# Mutating a helical minibinder against a bacterial Sel1 repeat protein

The target was a bacterial Sel1 repeat family protein, possibly a single domain of it.

Target sequence: MSDHNEALKSALELERSGDWDAAHKIVQGIESPESYGIHAYLHRKEGDEANAQYWYRRAGNAMPTCSLETEWSELRARLASES

Starting minibinder, 94 residues: GYSEEDQELFLAWIRAARRALAERIRAGEASPEQRRLFEEAQRAKRRYRAEGLEGFTEGEREALFERVEAAMDERSRRELRRKRRRFRRSLANR

In silico complex, binder last:
Amino acid sequence: MSDHNEALKSALELERSGDWDAAHKIVQGIESPESYGIHAYLHRKEGDEANAQYWYRRAGNAMPTCSLETEWSELRARLASES
Amino acid sequence: GYSEEDQELFLAWIRAARRALAERIRAGEASPEQRRLFEEAQRAKRRYRAEGLEGFTEGEREALFERVEAAMDERSRRELRRKRRRFRRSLANR
């Protein structure tokens, strides 16, 4: 159980509300597979595929083929199940 | 030179520009000009990574801001203008 769960939830909500930079700062400071997955999502949304691929790899995940909206929901759901 | 804040604010503008353009491209709604500007913003990001803010003249930065912001919808243009203003303010504080 990561002590970072609430911070990562906040990162996802900040991104949804349009504050990508604040979300990015949060994930930069957290070393966990969940953080790496969110970090990858942020760069996928930016259109920086090389950087996104690096972070998916660190998370232990394949590059998703689903929509960004679906990915956000899956990332958020994972944090709820990690409680 | 430039402060860490100056650097972060310039990069934040580039990333916001790329996000807005990437969204249009993913939606299949990007004009040819918007597709060109997406690649221009990518080149600017690479140049920034290699040379930092010092790799750009003031004129080059201002031209980039103007071209990209002119190509945006109103919502994205407002966001980019806010970020550009923060950047300019950071520079002026020295």

The target's site comprised Trp20, Asp21, His24, His43, Arg44, Lys45, Glu46, Asn51 and Leu68 in helices, plus Gly47 and Asp48 in a loop. All structures and binding outcomes here were computed, with no affinity measurements behind them. Each step mutated the baseline, meaning the best design so far, and was compared with it. Mutated residues always belong to the binder.

## Step 1: K45Y/E69L

The binder's Lys45, in helix 2, formed salt bridges with target Glu46 and Asp48, while Glu69 in helix 3 had no steady contact. The variant was predicted to bind far worse and could not be placed reliably. Tyrosine lacks the charge to pair with those carboxylates, a likely cost, though E69L may have contributed.

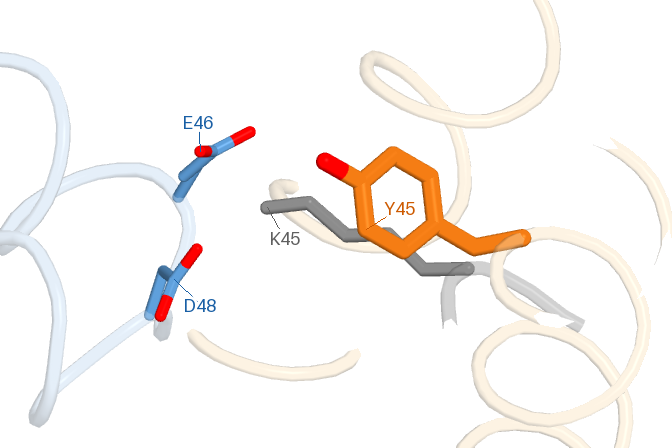
K45Y near target Glu46 and Asp48, with the old side chain gray, the new one orange and target residues blue. In every panel, a dashed line is a polar contact in that particular model; only those that persist from model to model count as bonds in the text.

## Step 2: R15K/F38L

Arg15 in helix 1 packed against target Trp20 and Glu46 and formed a salt bridge with the latter. Phe38 in helix 2 grazed target Glu46 and Gly47. The pair was predicted to be severely damaging, leaving no trustworthy pose. Lysine keeps the charge, so arginine's flat guanidinium group or the phenyl ring may have mattered.

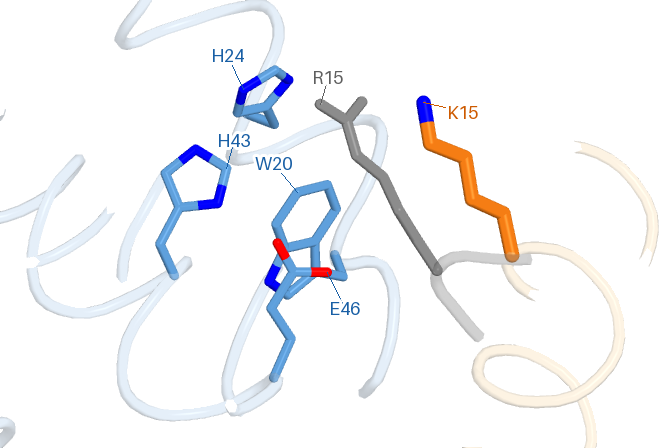
R15K with target Trp20, His24, His43 and Glu46.

## Step 3: E8D/F38H

Glu8 in helix 1 brushed target Lys25, and Phe38 lay lightly against target Glu46 and Gly47. Predicted binding was far worse, with no reliable placement. Such faint contacts did not explain the loss, although both failed Phe38 variants might have disturbed the binder's own packing.

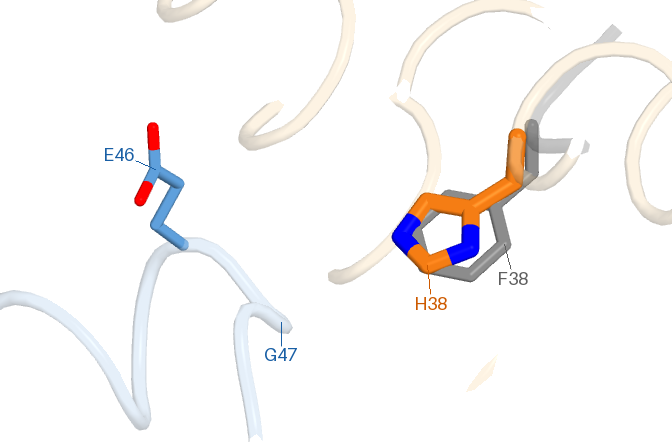
F38H beside target Glu46 and Gly47.

## Step 4: A12R/K45Y

Ala12 in helix 1 just reached target Asp21, and the binder's Lys45 paired with target Glu46 and Asp48. This combination was predicted to be strongly damaging, and its pose was uncertain. Any attraction between the new arginine and target Asp21 apparently could not offset crowding or the lost lysine.

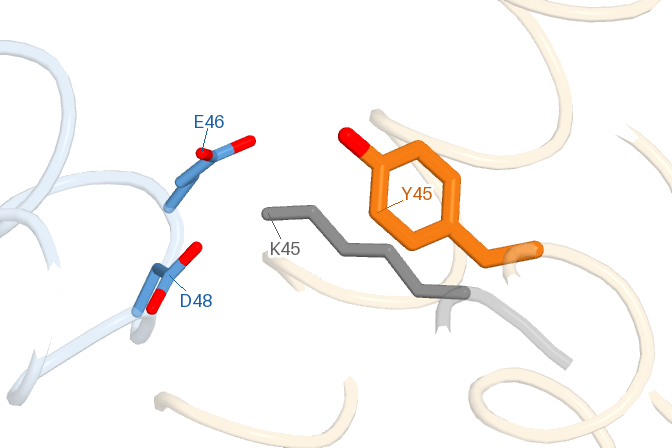
K45Y next to target Glu46 and Asp48.

## Step 5: R18I/R49Q

Arg18 in helix 1 hydrogen-bonded to the backbone of target Gly47, whereas Arg49 in helix 2 had no lasting contact. The variant was predicted to bind much worse and had no dependable pose. Isoleucine, branched close to the backbone, may have fitted poorly beside the target loop, but its effect was not isolated.

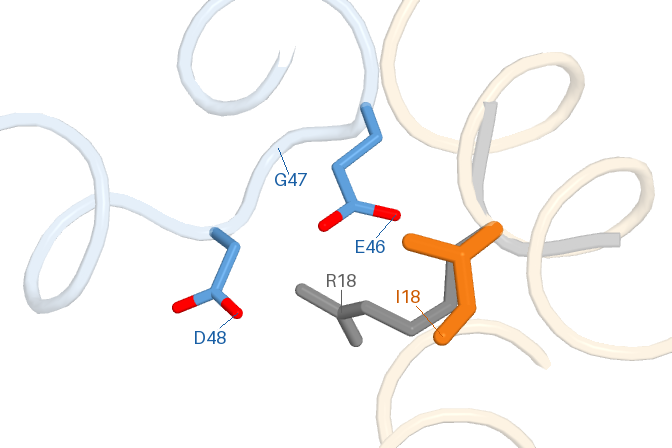
R18I with target Glu46, Gly47 and Asp48.

## Step 6: R49M/F87L

Neither Arg49 nor Phe87, in helix 4, touched the target steadily. These mutations were predicted to be advantageous, and both entered the baseline. Met49 and Leu87 made no steady contact either, so the interface did not account for the gain. An effect on the binder's fold was possible.

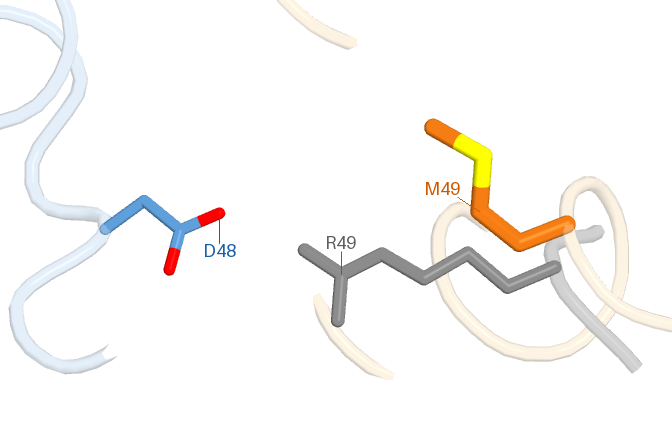
R49M and target Asp48.

## Step 7: R18Q/K45A

Arg18 bonded to the target's Gly47 backbone, and the binder's Lys45 bridged target Glu46 and Asp48. The variant was predicted to bind far worse, without a credible pose. Alanine adds no bulk, suggesting that the missing charge could matter even without crowding, though R18Q clouded that inference.

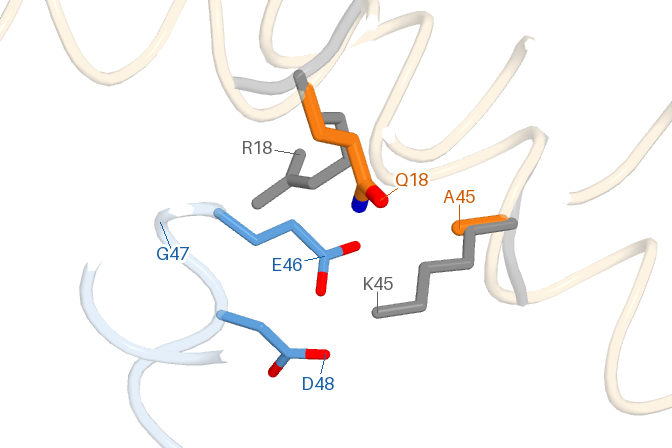
R18Q/K45A laid onto the earlier design's pose, with target Glu46, Gly47 and Asp48.

## Step 8: A12H/K83E

Ala12 skimmed target Asp21, with which Lys83 in helix 4 formed a salt bridge. The mutations were predicted to be very damaging, and no reliable complex emerged. Glutamate probably turned attraction into repulsion, while histidine may have crowded the same aspartate.

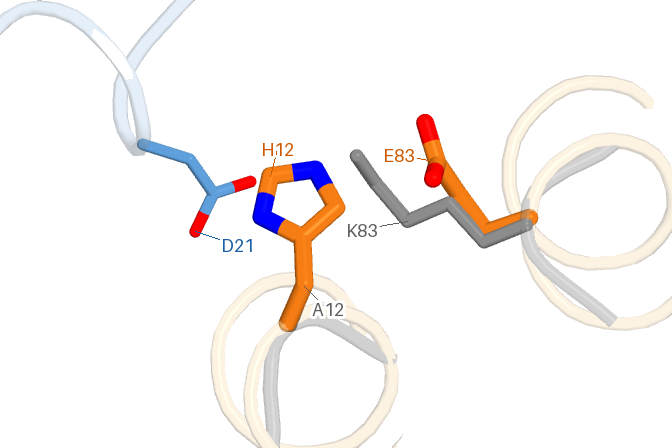
A12H/K83E overlaid on the earlier design's pose, near target Asp21.

## Step 9: R18F/K45W

Arg18 reached the target's Gly47 backbone, and the binder's Lys45 held the acids on either side of that glycine. Binding was predicted to be far worse, with the placement unresolved. Large, uncharged rings probably suited this acidic stretch poorly.

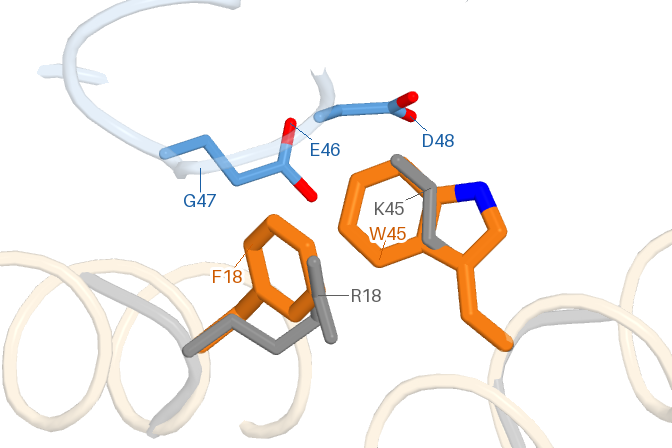
R18F/K45W superimposed on the earlier design's pose, with target Glu46, Gly47 and Asp48.

## Step 10: R19I/K45R

Arg19 in helix 1 rested on target Trp20 and Glu46, while the binder's Lys45 paired with target Glu46 and Asp48. The variant was predicted to bind far worse, although it could still be placed.

Ile19 packed against target Trp20, Lys45 and Glu46, but Arg45 made no steady contact despite its charge. Binder Arg15 gained a salt bridge to target Asp21, Lys83 lost its own, and Arg18 lost its hydrogen bond to target Gly47. This rearrangement suggested that side-chain shape mattered alongside charge at one or both positions.

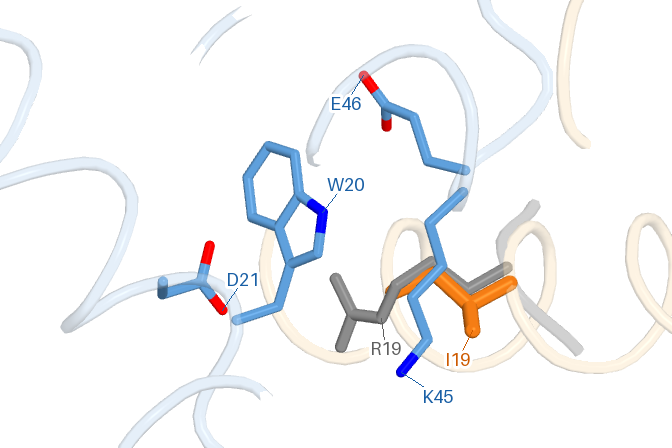
R19I with target Trp20, Asp21, Lys45 and Glu46.

## Step 11: F10L/E40Q

Phe10 in helix 1 and Glu40 in helix 2 had no steady target contacts. This pair was predicted to bind worse. The replacements also stayed clear of the target, leaving the decline unexplained by contacts.

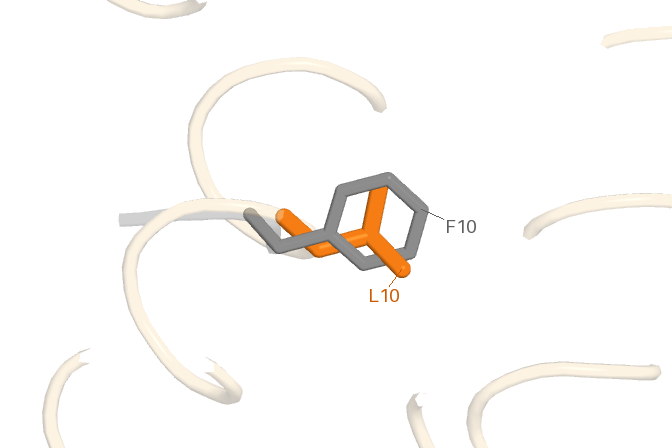
F10L, with no target residue close enough to draw.

## Step 12: A44L/K45Y

Ala44 in helix 2 had no persistent contact, unlike its neighbor Lys45, which bridged target Glu46 and Asp48. The change was predicted to be heavily damaging and yielded no convincing pose. K45Y had now fared badly with three different partners, making it the likely common cause.

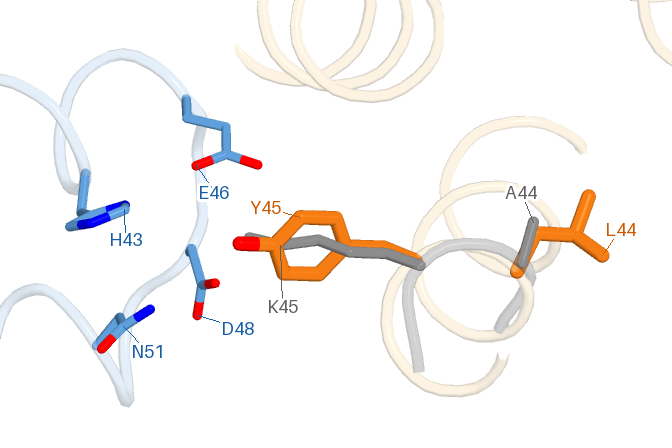
A44L/K45Y laid onto the earlier design's pose, with target His43, Glu46, Asp48 and Asn51.

## Step 13: R18F/A22Q

Arg18 hydrogen-bonded to target Gly47, and Ala22, a turn along helix 1, lightly touched target Lys45, Glu46 and Gly47. The variant was predicted to bind much worse, its position left in doubt. A rigid ring and a longer neighbor may have obstructed the approach to the loop.

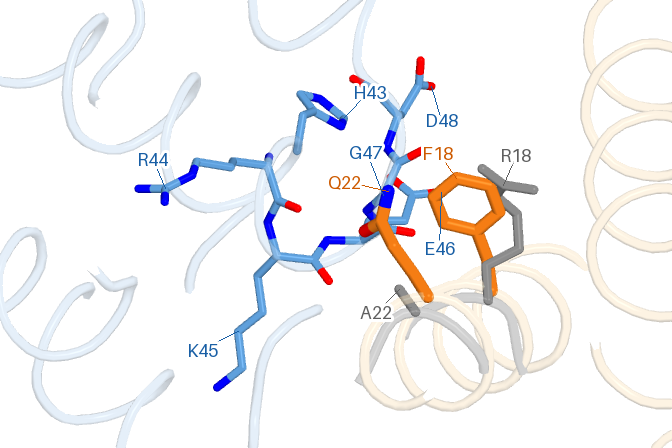
R18F/A22Q overlaid on the earlier design's pose, with target His43 through Asp48.

## Step 14: R19K/A22L

Arg19 packed on target Trp20 and Glu46, and Ala22 grazed target Lys45 through Gly47. Together the mutations were predicted to be severely damaging, with no secure pose. Lysine may pack less well than arginine against tryptophan, or position 22 may again have lacked room.

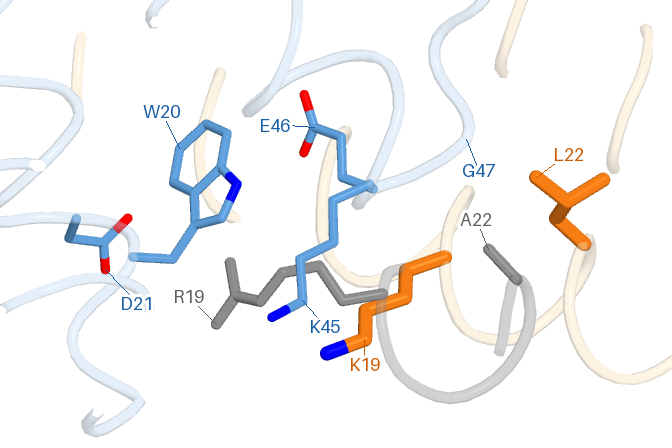
R19K/A22L with target Trp20, Asp21, Lys45, Glu46 and Gly47.

## Step 15: R18K/R19A

Arg18 bonded to the backbone of target Gly47, and Arg19 covered target Trp20 and Glu46. Predicted binding was far worse, and the pose was unreliable. Alanine probably could not reach the tryptophan, and keeping a charge at position 18 was not enough.

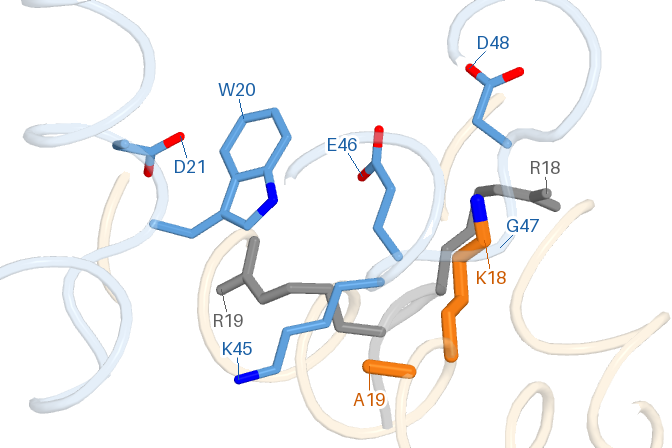
R18K/R19A with target Trp20, Asp21 and Lys45 through Asp48.

## Step 16: A12V/R19W

Ala12 sat at the edge of target Asp21, while Arg19 leaned on target Trp20 and Glu46. The pair was predicted to be highly damaging and gave no reliable placement. Tryptophan may have lacked arginine's flexibility and charge, or valine may have been too bulky.

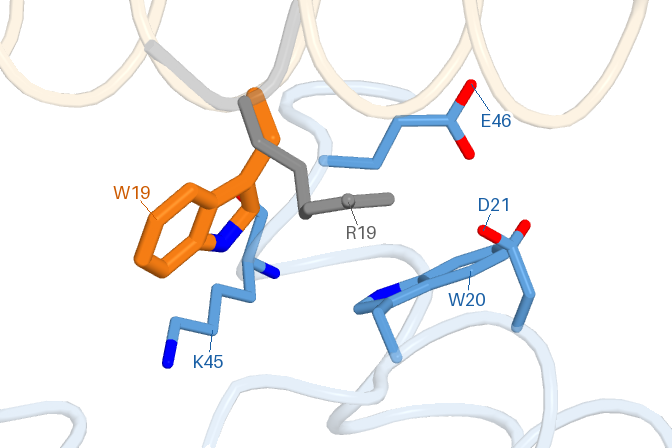
R19W superimposed on the earlier design's pose, with target Trp20, Asp21, Lys45 and Glu46.

## Step 17: L9A/R18M

Leu9 in helix 1 had no steady contact, and Arg18 hydrogen-bonded to target Gly47. The variant was predicted to bind better and became the baseline.

Ala9 stayed off the target. Met18 gave up the hydrogen bond but packed against target Glu46 and Asp48, and binder Arg26 gained packing on target Lys45. The bond was therefore dispensable here. A flexible, unbranched, nonpolar chain may suit this spot, although L9A could share the credit and every earlier replacement of Arg18 had also come with another mutation.

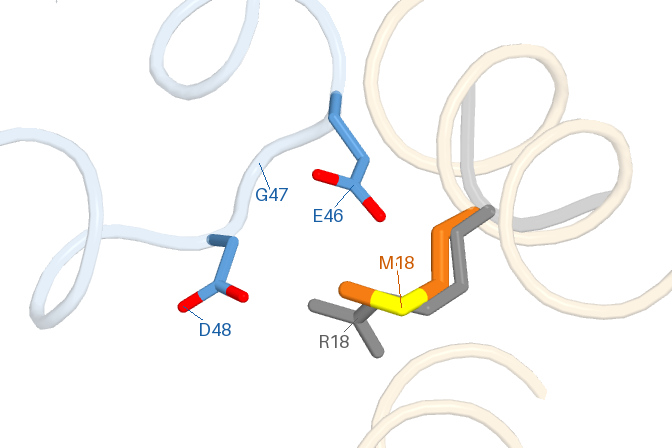
R18M beside target Glu46, Gly47 and Asp48.

## Step 18: Q42K/M72Q

Gln42 in helix 2 brushed target Gly47, and Met72, in a loop, had no steady contact. The pair was predicted to be advantageous and was kept. Lys42 still only brushed that glycine, and Gln72 stayed clear. Extra positive charge near the acidic loop may have helped, but the contacts did not show why.

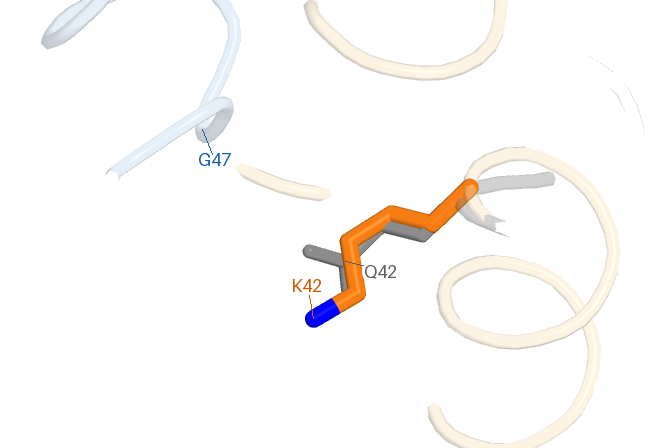
Q42K near target Gly47.

## The resulting design

The best design carried L9A/R18M/Q42K/R49M/M72Q/F87L. It was predicted to bind far better than the start, with a confidently modelled interface.

Final sequence: GYSEEDQEAFLAWIRAAMRALAERIRAGEASPEQRRLFEEAKRAKRRYMAEGLEGFTEGEREALFERVEAAQDERSRRELRRKRRRLRRSLANR

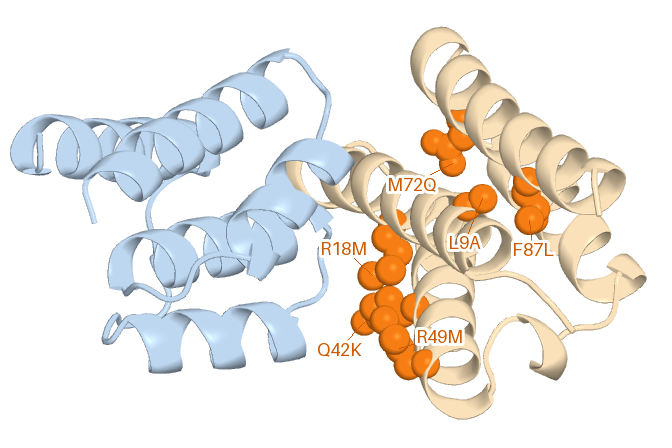
The final complex, with the target pale blue, the binder pale orange and side chains that differ from the start as orange spheres.

## What this target wants from a binder

The predictions favored positive side chains facing the target's acids: binder Lys45 at Glu46 and Asp48, Lys83 at Asp21, and Arg15 at Glu46. Binder Arg15 and Arg19 also packed on target Trp20 and Glu46. Binder Arg26, never mutated, hydrogen-bonded to the backbone of target Arg44 and Lys45 and packed on target Lys45 and Leu68. Around the loop, the favored arrangement had binder Met18 against target Glu46 and Asp48, and Phe38 against target Gly47.

The predictions argued against enlarging binder Ala12 or Ala22, putting aromatic rings at positions 18, 19 or 45, reversing the charge at 83, or replacing Phe38. Even swaps between lysine and arginine at 15, 18, 19 and 45 appeared only in variants predicted to bind far worse. Because all mutations came in pairs, these preferences remain inferences, with the most repeated support for keeping the binder's Lys45.